Side-chain edits in a minibinder against Helicobacter pylori beta-lactamase

The target is beta-lactamase from Helicobacter pylori, possibly a single domain of it: MAEPNPEELFDLGMLSYNKQDFSKARKYFEKACNLKEGGGCGALGDLYENGEGVEKNSKKAAQFYSKACELKDGRGCGALGRLYYQNGQGVEKNLTKAAHFCSKACDLNDSEGCKNLGSLYYNGEGVKQDSKKAAALFEKACKLGDQEACEMLKELK

The starting binder: SSRGGEVLPRFSATDKKGEPQVFELPIPRTPTEEDPDPLRDELEARLKAANITDKSIRSALWSFFQIAQRLRQQ

Backbone model:
């Protein structure tokens, strides 16, 4: 029996999601994630975070984002960092971990990760306050298409 | 909702040289049985023409579908 390609399973998940068949999308993303497709793990995390095709479950979302991040999915790292920044969203708030995962996300060119890390440096949250590092991170996020980061950079000058 | 004030979604992707690229596309209409989403196909074609990696193409498409879903709920 031939196993489906992990990338094909991710594509089937996205197709199902776009048709609003969230139950089928979840099943395809689970199969892709089990076959080490990091994007599938991240998408599955998104479904649990938003309650699409499953009951909303922020703890499960964090677990799947963590697996996505281990598989070098920058979006998954950024999402996990965001959860550690927020209060009580599937993990206990931890600004040191938020900075850690936002940094991994930014290294993988996730614009939200760069922006959030910039905010942590700007405010000295989980890291030593450093406005020069914050500006550099907002600039990278801006170049990655995060328009809010462009505005944050502009306001710093 | 204002038609003249629409914000184009931004998609970031990594090209095969490792450089980040940013793309803007209008929000697509809900797919139909006859024409599932020509804007999705155009986005994919543009990303391939810009030498974007297959992994980044898939990530951009996922973001695109999520944005489309949020707008369908407005």
């Amino acid at each position: 029996m031939a196993e489906p390609n992990p990338e094909e399973l991710f594509d089937l998940g996205m197709l199902s999601y776009n048709k609003q068949d969230f139950s089928k999308a979840r099943k395809y993303f689970e199969k892709a994630c089990n076959l080490k497709e990091g994007g599938g793990c991240g998408a599955l995390g998104d479904l649990y975070e938003n309650g699409e095709g499953v009951e909303k479950n922020s703890k499960k979302a964090a677990q799947f984002y963590s697996k996505a991040c281990e598989l070098k999915d920058g979006r998954g790292c950024g999402a996990l960092g965001r959860l550690y920044y927020q209060n009580g969203q599937g993990v206990e708030k931890n600004l040191t971990k938020a900075a850690h995962f936002c940094s991994k996300a930014c290294d993988l060119n996730d614009s939200e990760g760069c922006k959030n890390l910039g905010s942590l440096y700007y405010n000295g949250e989980g890291v030593k306050q450093d406005s020069k590092k914050a500006a550099a991170l907002f600039e990278k996020a801006c170049k990655l298409g995060d328009q809010e980061a462009c505005e944050m950079l502009k306001e710093l000058k | 909702s204002s038609r003249g004030g629409e914000v184009l979604p931004r998609f970031s992707a990594t090209d095969k040289k490792g450089e980040p690229q940013v793309f803007e596309l209008p929000i697509p209409r809900t797919p139909t049985e006859e024409d599932p989403d020509p804007l999705r196909d155009e986005l994919e074609a543009r990303l391939k023409a810009a030498n974007i990696t297959d992994k980044s193409i898939r990530s951009a498409l996922w973001s695109f579908f999520q944005i489309a879903q949020r707008l369908r709920q407005q």

All structures and effects on binding described here come from computation, not experiment.

Trial 1 makes W62→F and Q66→Y in the second helix of the starting binder, the initial baseline. W62 nestles among the target's F10, M14, Y17, F29 and A43, Q66 rests against Y17, and both hydrogen-bond to target D46. Against the baseline, predicted binding is far worse. The variant cannot be placed reliably, so its contacts are unknown. Phenylalanine lacks tryptophan's breadth and ring NH, which may matter, but either edit could be responsible.

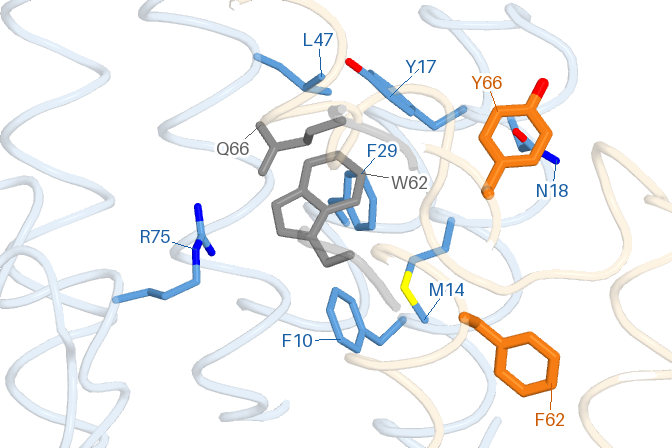
W62→F and Q66→Y are overlaid on the baseline pose near target F10, M14 and Y17, with old side chains gray, new ones orange and target residues blue. Dashes in these pictures mark polar contacts in a single prediction; the text follows the consensus of the predictions, so the two can differ.

Trial 2 pairs D37→K, at a first-helix position that grazes target N18, with W62→Y in the cluster around target F10. Relative to the baseline, the pair greatly weakens the modelled association, and no dependable binding geometry emerges. Tyrosine can donate a hydrogen bond, but perhaps cannot fill the cluster and reach target D46 at once. D37→K may also contribute.

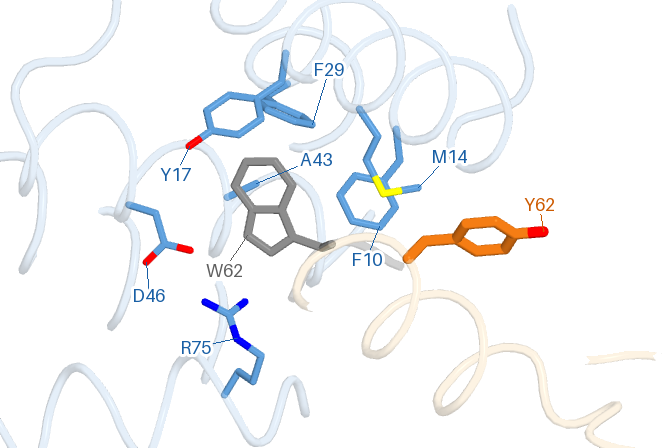
W62→Y is overlaid on the baseline pose among target F10, F29 and D46.

Trial 3 makes F65→I and Q69→M in the second helix. F65 lies against target M14, Y17 and N18, and Q69 against Y17 and F22. Binding is expected to increase greatly, and both edits enter the baseline. I65 keeps the same partners, while M69 adds target N18 and Q20. Elsewhere, binder R58 gains packing against target D11, and binder L61 eases off target M14. A better fit around target Y17 is plausible, though neither edit is tested alone.

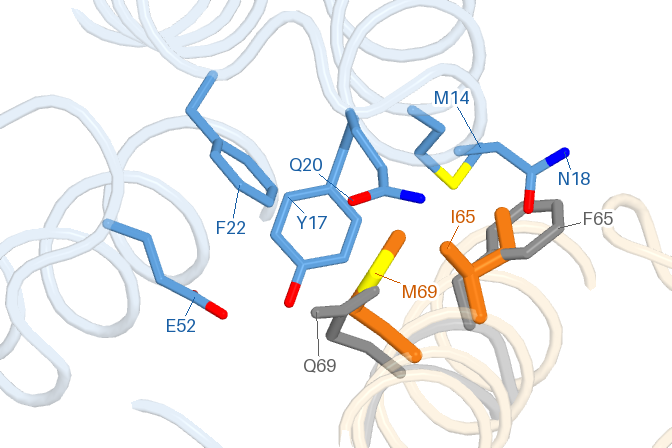
F65→I and Q69→M appear beside target M14, Y17, N18, Q20 and F22.

Trial 4 combines S12→Q and Q66→F. S12, on the binder's first strand, skims target N109 and L144, while Q66 hydrogen-bonds to target D46. The computed interface is likely far worse than the baseline's, with no trustworthy pose. A rigid aromatic ring may sit poorly beside the charged D46, although an effect of S12→Q cannot be excluded.

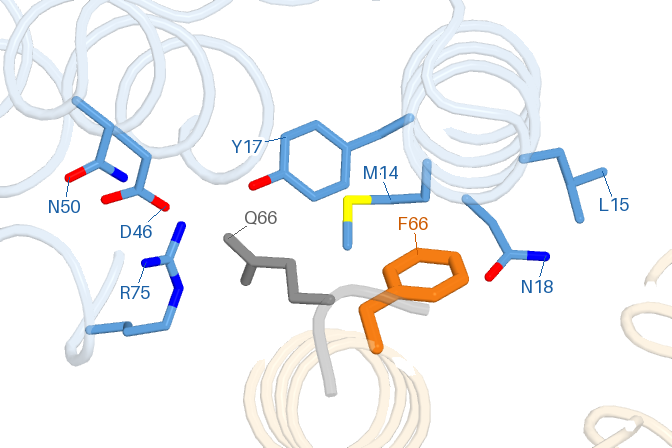
Q66→F is shown with target Y17, D46, N50 and R75.

Trial 5 makes S12→T, at the light contact with target N109 and L144, and W62→K, replacing the ring that spans target F10, M14 and their neighbours. These edits yield a much looser predicted binder whose placement is uncertain. Lysine would bring a charge and a thin chain into a largely hydrophobic site, making it the likelier cause.

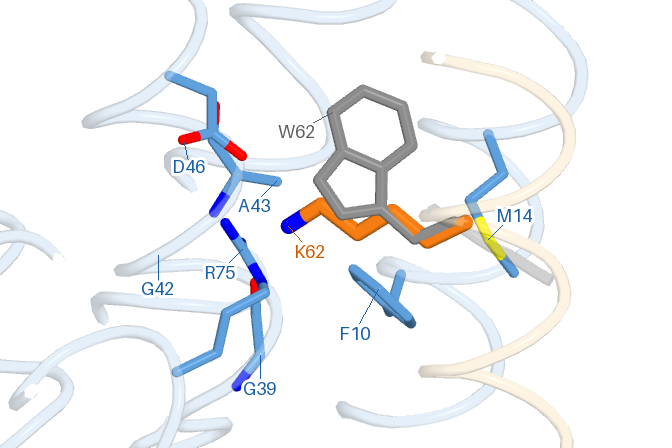
W62→K is overlaid on the baseline pose near target F10, M14, A43 and D46.

Trial 6 makes R58→E and R72→V in the second helix. R58 lies along target E7, F10 and D11 and forms a salt bridge with D11. R72 hydrogen-bonds to the side chain and backbone of target N18. Compared with the baseline, the prediction is far worse, and no reliable complex results. Glutamate probably repels the acidic E7 and D11, and valine's side chain cannot hydrogen-bond, so both edits may carry a cost.

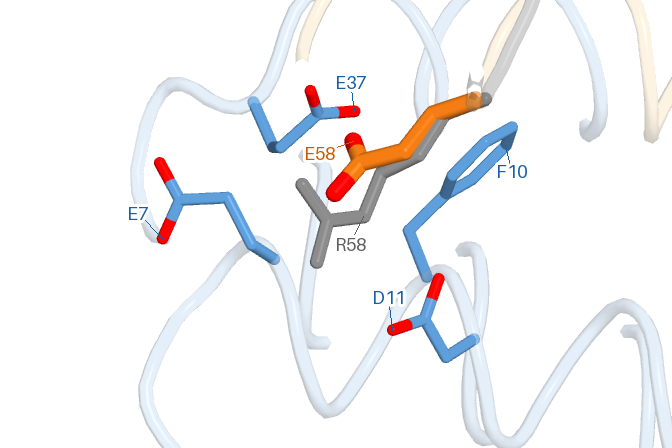
R58→E is overlaid on the baseline pose beside target E7, F10 and D11.

Trial 7 makes I65→V and Q66→D. I65 contacts target M14, Y17 and N18, and Q66 hydrogen-bonds to target D46. The modelled association weakens sharply, leaving the new contacts unresolved. Aspartate would set a negative charge beside D46, and the shorter valine may give up some packing.

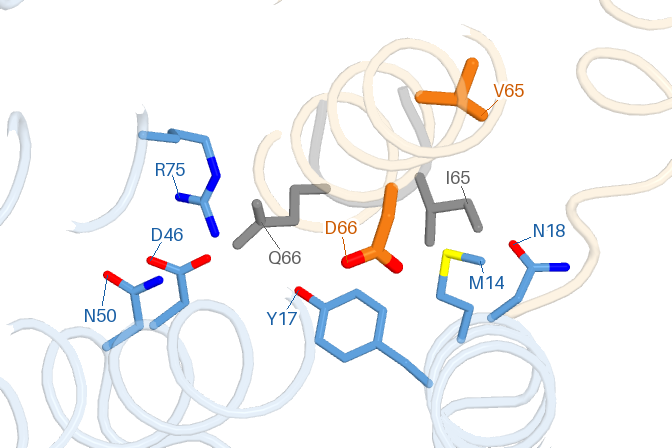
I65→V and Q66→D are overlaid on the baseline pose near target M14, Y17 and D46.

Trial 8 makes P36→I and I65→Y. P36, in the first helix, has no consistent target contact, while I65 sits on target M14, Y17 and N18. Binding is expected to increase, and this variant becomes the baseline. Y65 meets the same residues, and I36 just brushes N18. Tyrosine's ring and hydroxyl may suit this partly polar surface, but the contacts do not show which edit helps.

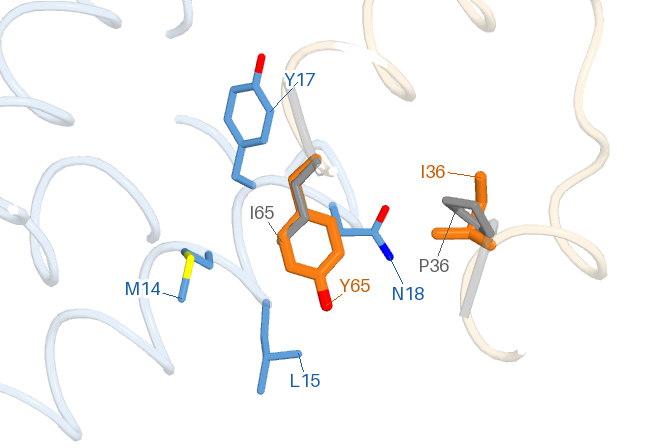
I65→Y and P36→I appear with target M14, L15, Y17 and N18.

Trial 9 makes R10→L and S12→M on the first strand. In the new baseline, R10 touches and hydrogen-bonds to target Q147, and S12 hydrogen-bonds to the backbone of target L144. The computed interface is likely about equal to the baseline's, so neither edit is kept. L10 lies against target G145 and Q147, and M12 against N109 and L144. Added packing may offset the lost hydrogen bonds.

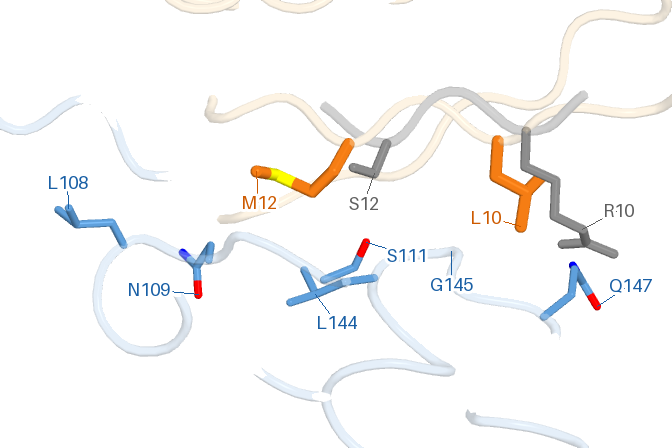
R10→L and S12→M are shown with target N109, L144, G145 and Q147.

Trial 10 makes R10→Q and I36→A, changing the residue bonded to target Q147 and the one brushing target N18. The edits yield a looser predicted binder. Q10 touches target G145 instead of Q147, while A36 still grazes N18. Binder S12 trades its hydrogen bond to target L144 for packing, and binder E33 meets target K19. The lost hydrogen bonds or the smaller residue at 36 might contribute, but the contacts give no clear explanation.

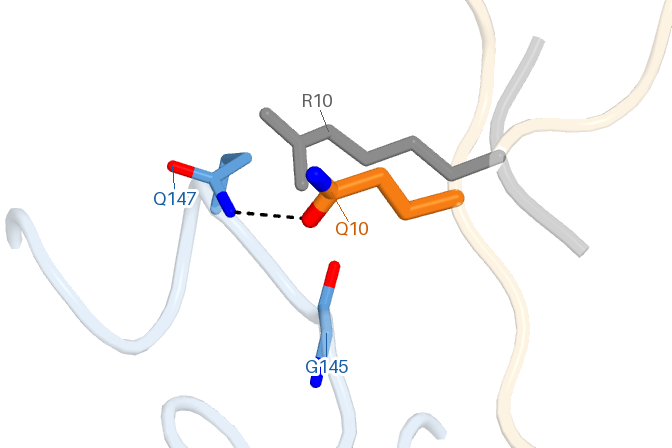
R10→Q appears beside target G145 and Q147.

Trial 11 makes R10→S and Q66→K. R10 bonds to target Q147, while Q66 touches target Y17 and bonds to D46. Set against the baseline, predicted binding is roughly equivalent, and the edits are not kept. S10 touches target G145, binder S12 loses its bond to target L144, and K66 forms a salt bridge with D46. That charge pair may compensate for the strand's hydrogen bonds, or those bonds may be worth little.

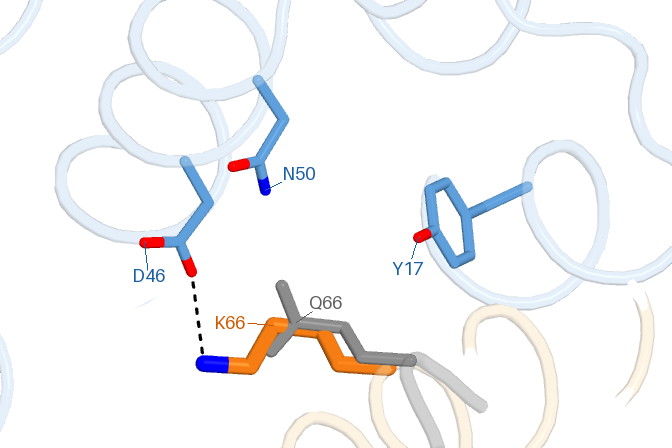
Q66→K is shown with target Y17, D46 and N50.

Trial 12 makes Q66→I and M69→Q. Q66 engages target Y17 and D46, and M69 spans target Y17, N18, Q20 and F22. The modelled association hardly changes, and the baseline stays. I66 only skims target Y17, D46 and R75, while Q69 leaves N18 but gains a hydrogen bond to Q20. The bond from position 66 to D46 therefore seems dispensable, at least in this pairing.

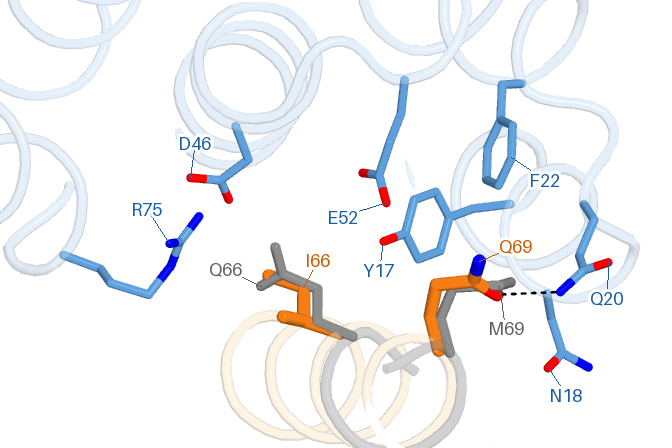
Q66→I and M69→Q appear among target Y17, Q20, F22 and D46.

Trial 13 combines R10→K, at the contact with target Q147, and M69→Q, over target Y17, N18, Q20 and F22. Binding is expected to stay about level, and neither edit is retained. K10 preserves the bond to Q147 and touches target G145, while Q69 again bonds to Q20. Glutamine's repeated tolerance at 69 suggests that F65→I mattered in trial 3, though the surrounding sequence differs.

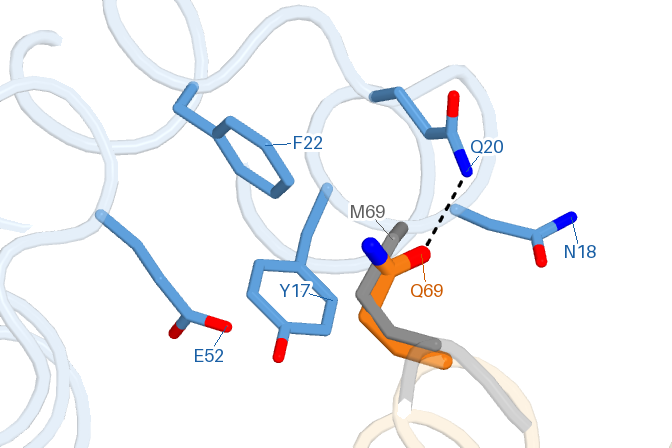
M69→Q is shown with target Y17, N18, Q20 and F22.

Trial 14 makes I36→Q and R58→G. I36 lightly contacts target N18, and R58 covers target E7 and F10 while pairing with D11. The computed interface is likely much worse than the baseline's, and the binder has no well-defined placement. Glycine removes the whole side chain and tends to destabilize helices, so R58→G is the more plausible cause.

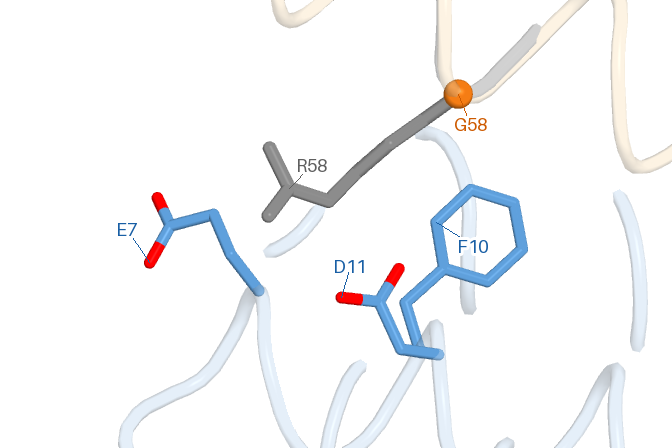
R58→G is overlaid on the baseline pose near target E7, F10 and D11.

Trial 15 makes A50→G and Q66→R. A50, in the first helix, makes no lasting target contact, while Q66 meets target Y17 and D46. The edits yield a binder predicted to be about equivalent, so the baseline stands. G50 is likewise unengaged, and R66 forms a salt bridge with D46 but no longer leans on Y17. Exposed salt bridges often add little because water competes for both charges, which may apply here.

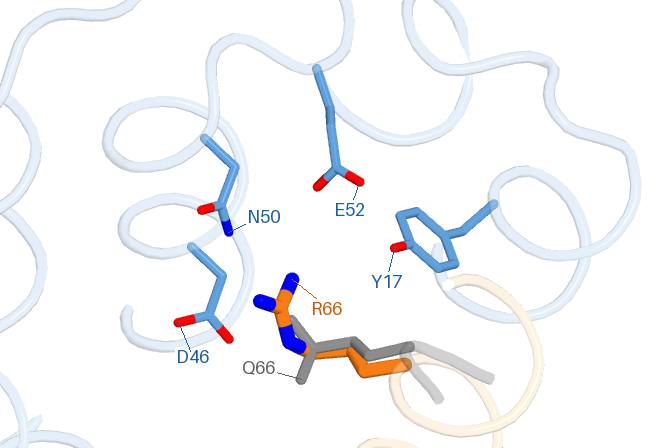
Q66→R appears beside target Y17, D46, N50 and E52.

Trial 16 pairs P9→R, in a binder loop without persistent target contact, with Q66→R, again beside target Y17 and D46. The prediction is about the same as for the baseline, and neither edit is carried forward. R9 finds no steady partner. R66 pairs with D46 but also approaches target R75, whose like charge may cancel some of the attraction.

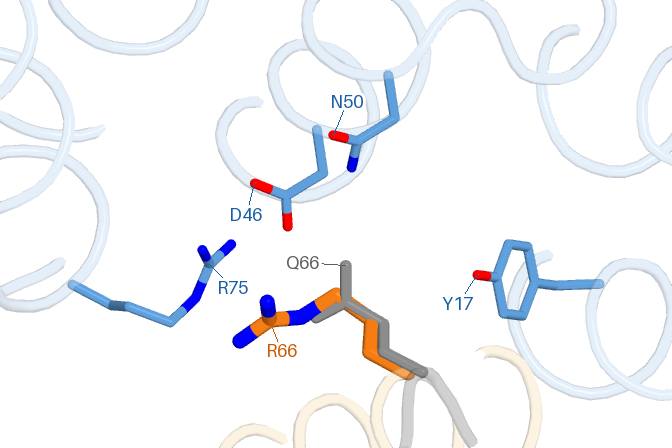
Q66→R is shown with target Y17, D46, N50 and R75.

Trial 17 makes P20→A and L61→K. P20, on the second strand, rests on target L144, and L61, in the second helix, grazes target M14. The modelled association is essentially unaltered, and the baseline remains. A20 still meets L144 and K61 lies against M14, while binder R58 loses its packing and salt bridge with target D11. The new contact may balance that loss, or the salt bridge may be only a small part of what R58 provides.

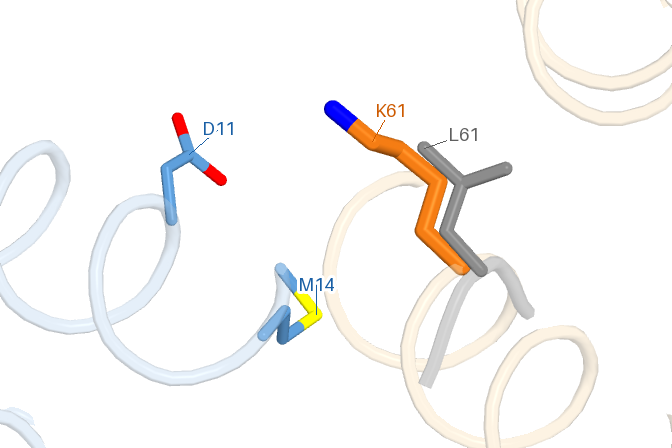
L61→K appears beside target D11 and M14.

The best design overall comes from trial 8. It differs from the start by P36→I, F65→Y and Q69→M, has a confidently modelled interface, and is predicted to bind far better.

Its sequence: SSRGGEVLPRFSATDKKGEPQVFELPIPRTPTEEDIDPLRDELEARLKAANITDKSIRSALWSFYQIAMRLRQQ

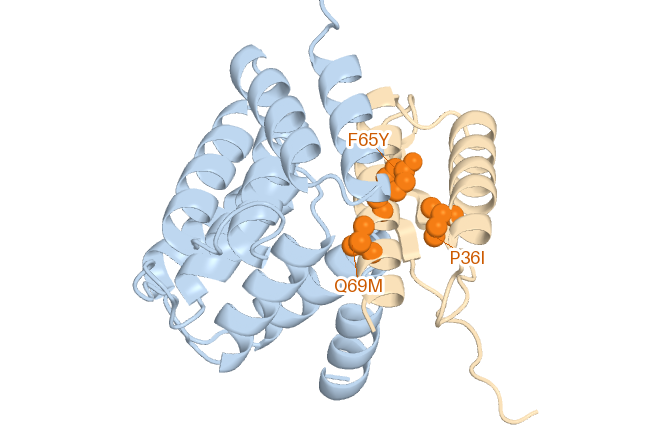
The whole final complex shows the target in pale blue and the binder in pale orange, with side chains that differ from the start as orange spheres.

The predictions favor an interface carried by the binder's second helix, although paired edits make each assignment an inference. They favor tryptophan at 62, filling the site formed by target F10, M14, Y17, F29 and A43 while bonding to D46, and arginine at 58 beside the target's acidic E7 and D11. At 65, the best design places tyrosine over target M14, Y17 and N18, with binder R72 bonding to N18 nearby. Methionine or glutamine serves at 69, and glutamine, lysine, arginine or isoleucine at 66.

The binder's strand positions 10, 12, 20 and 22 form a second patch against target L144, G145 and Q147. It appears more forgiving, accepting either hydrogen bonding or nonpolar packing at 10 and 12, although R10→Q with I36→A is disfavored. Above all, the predictions argue against replacing W62, even with another aromatic residue, against glutamate or glycine at 58, and against an aromatic ring or a negative charge at 66, next to target D46.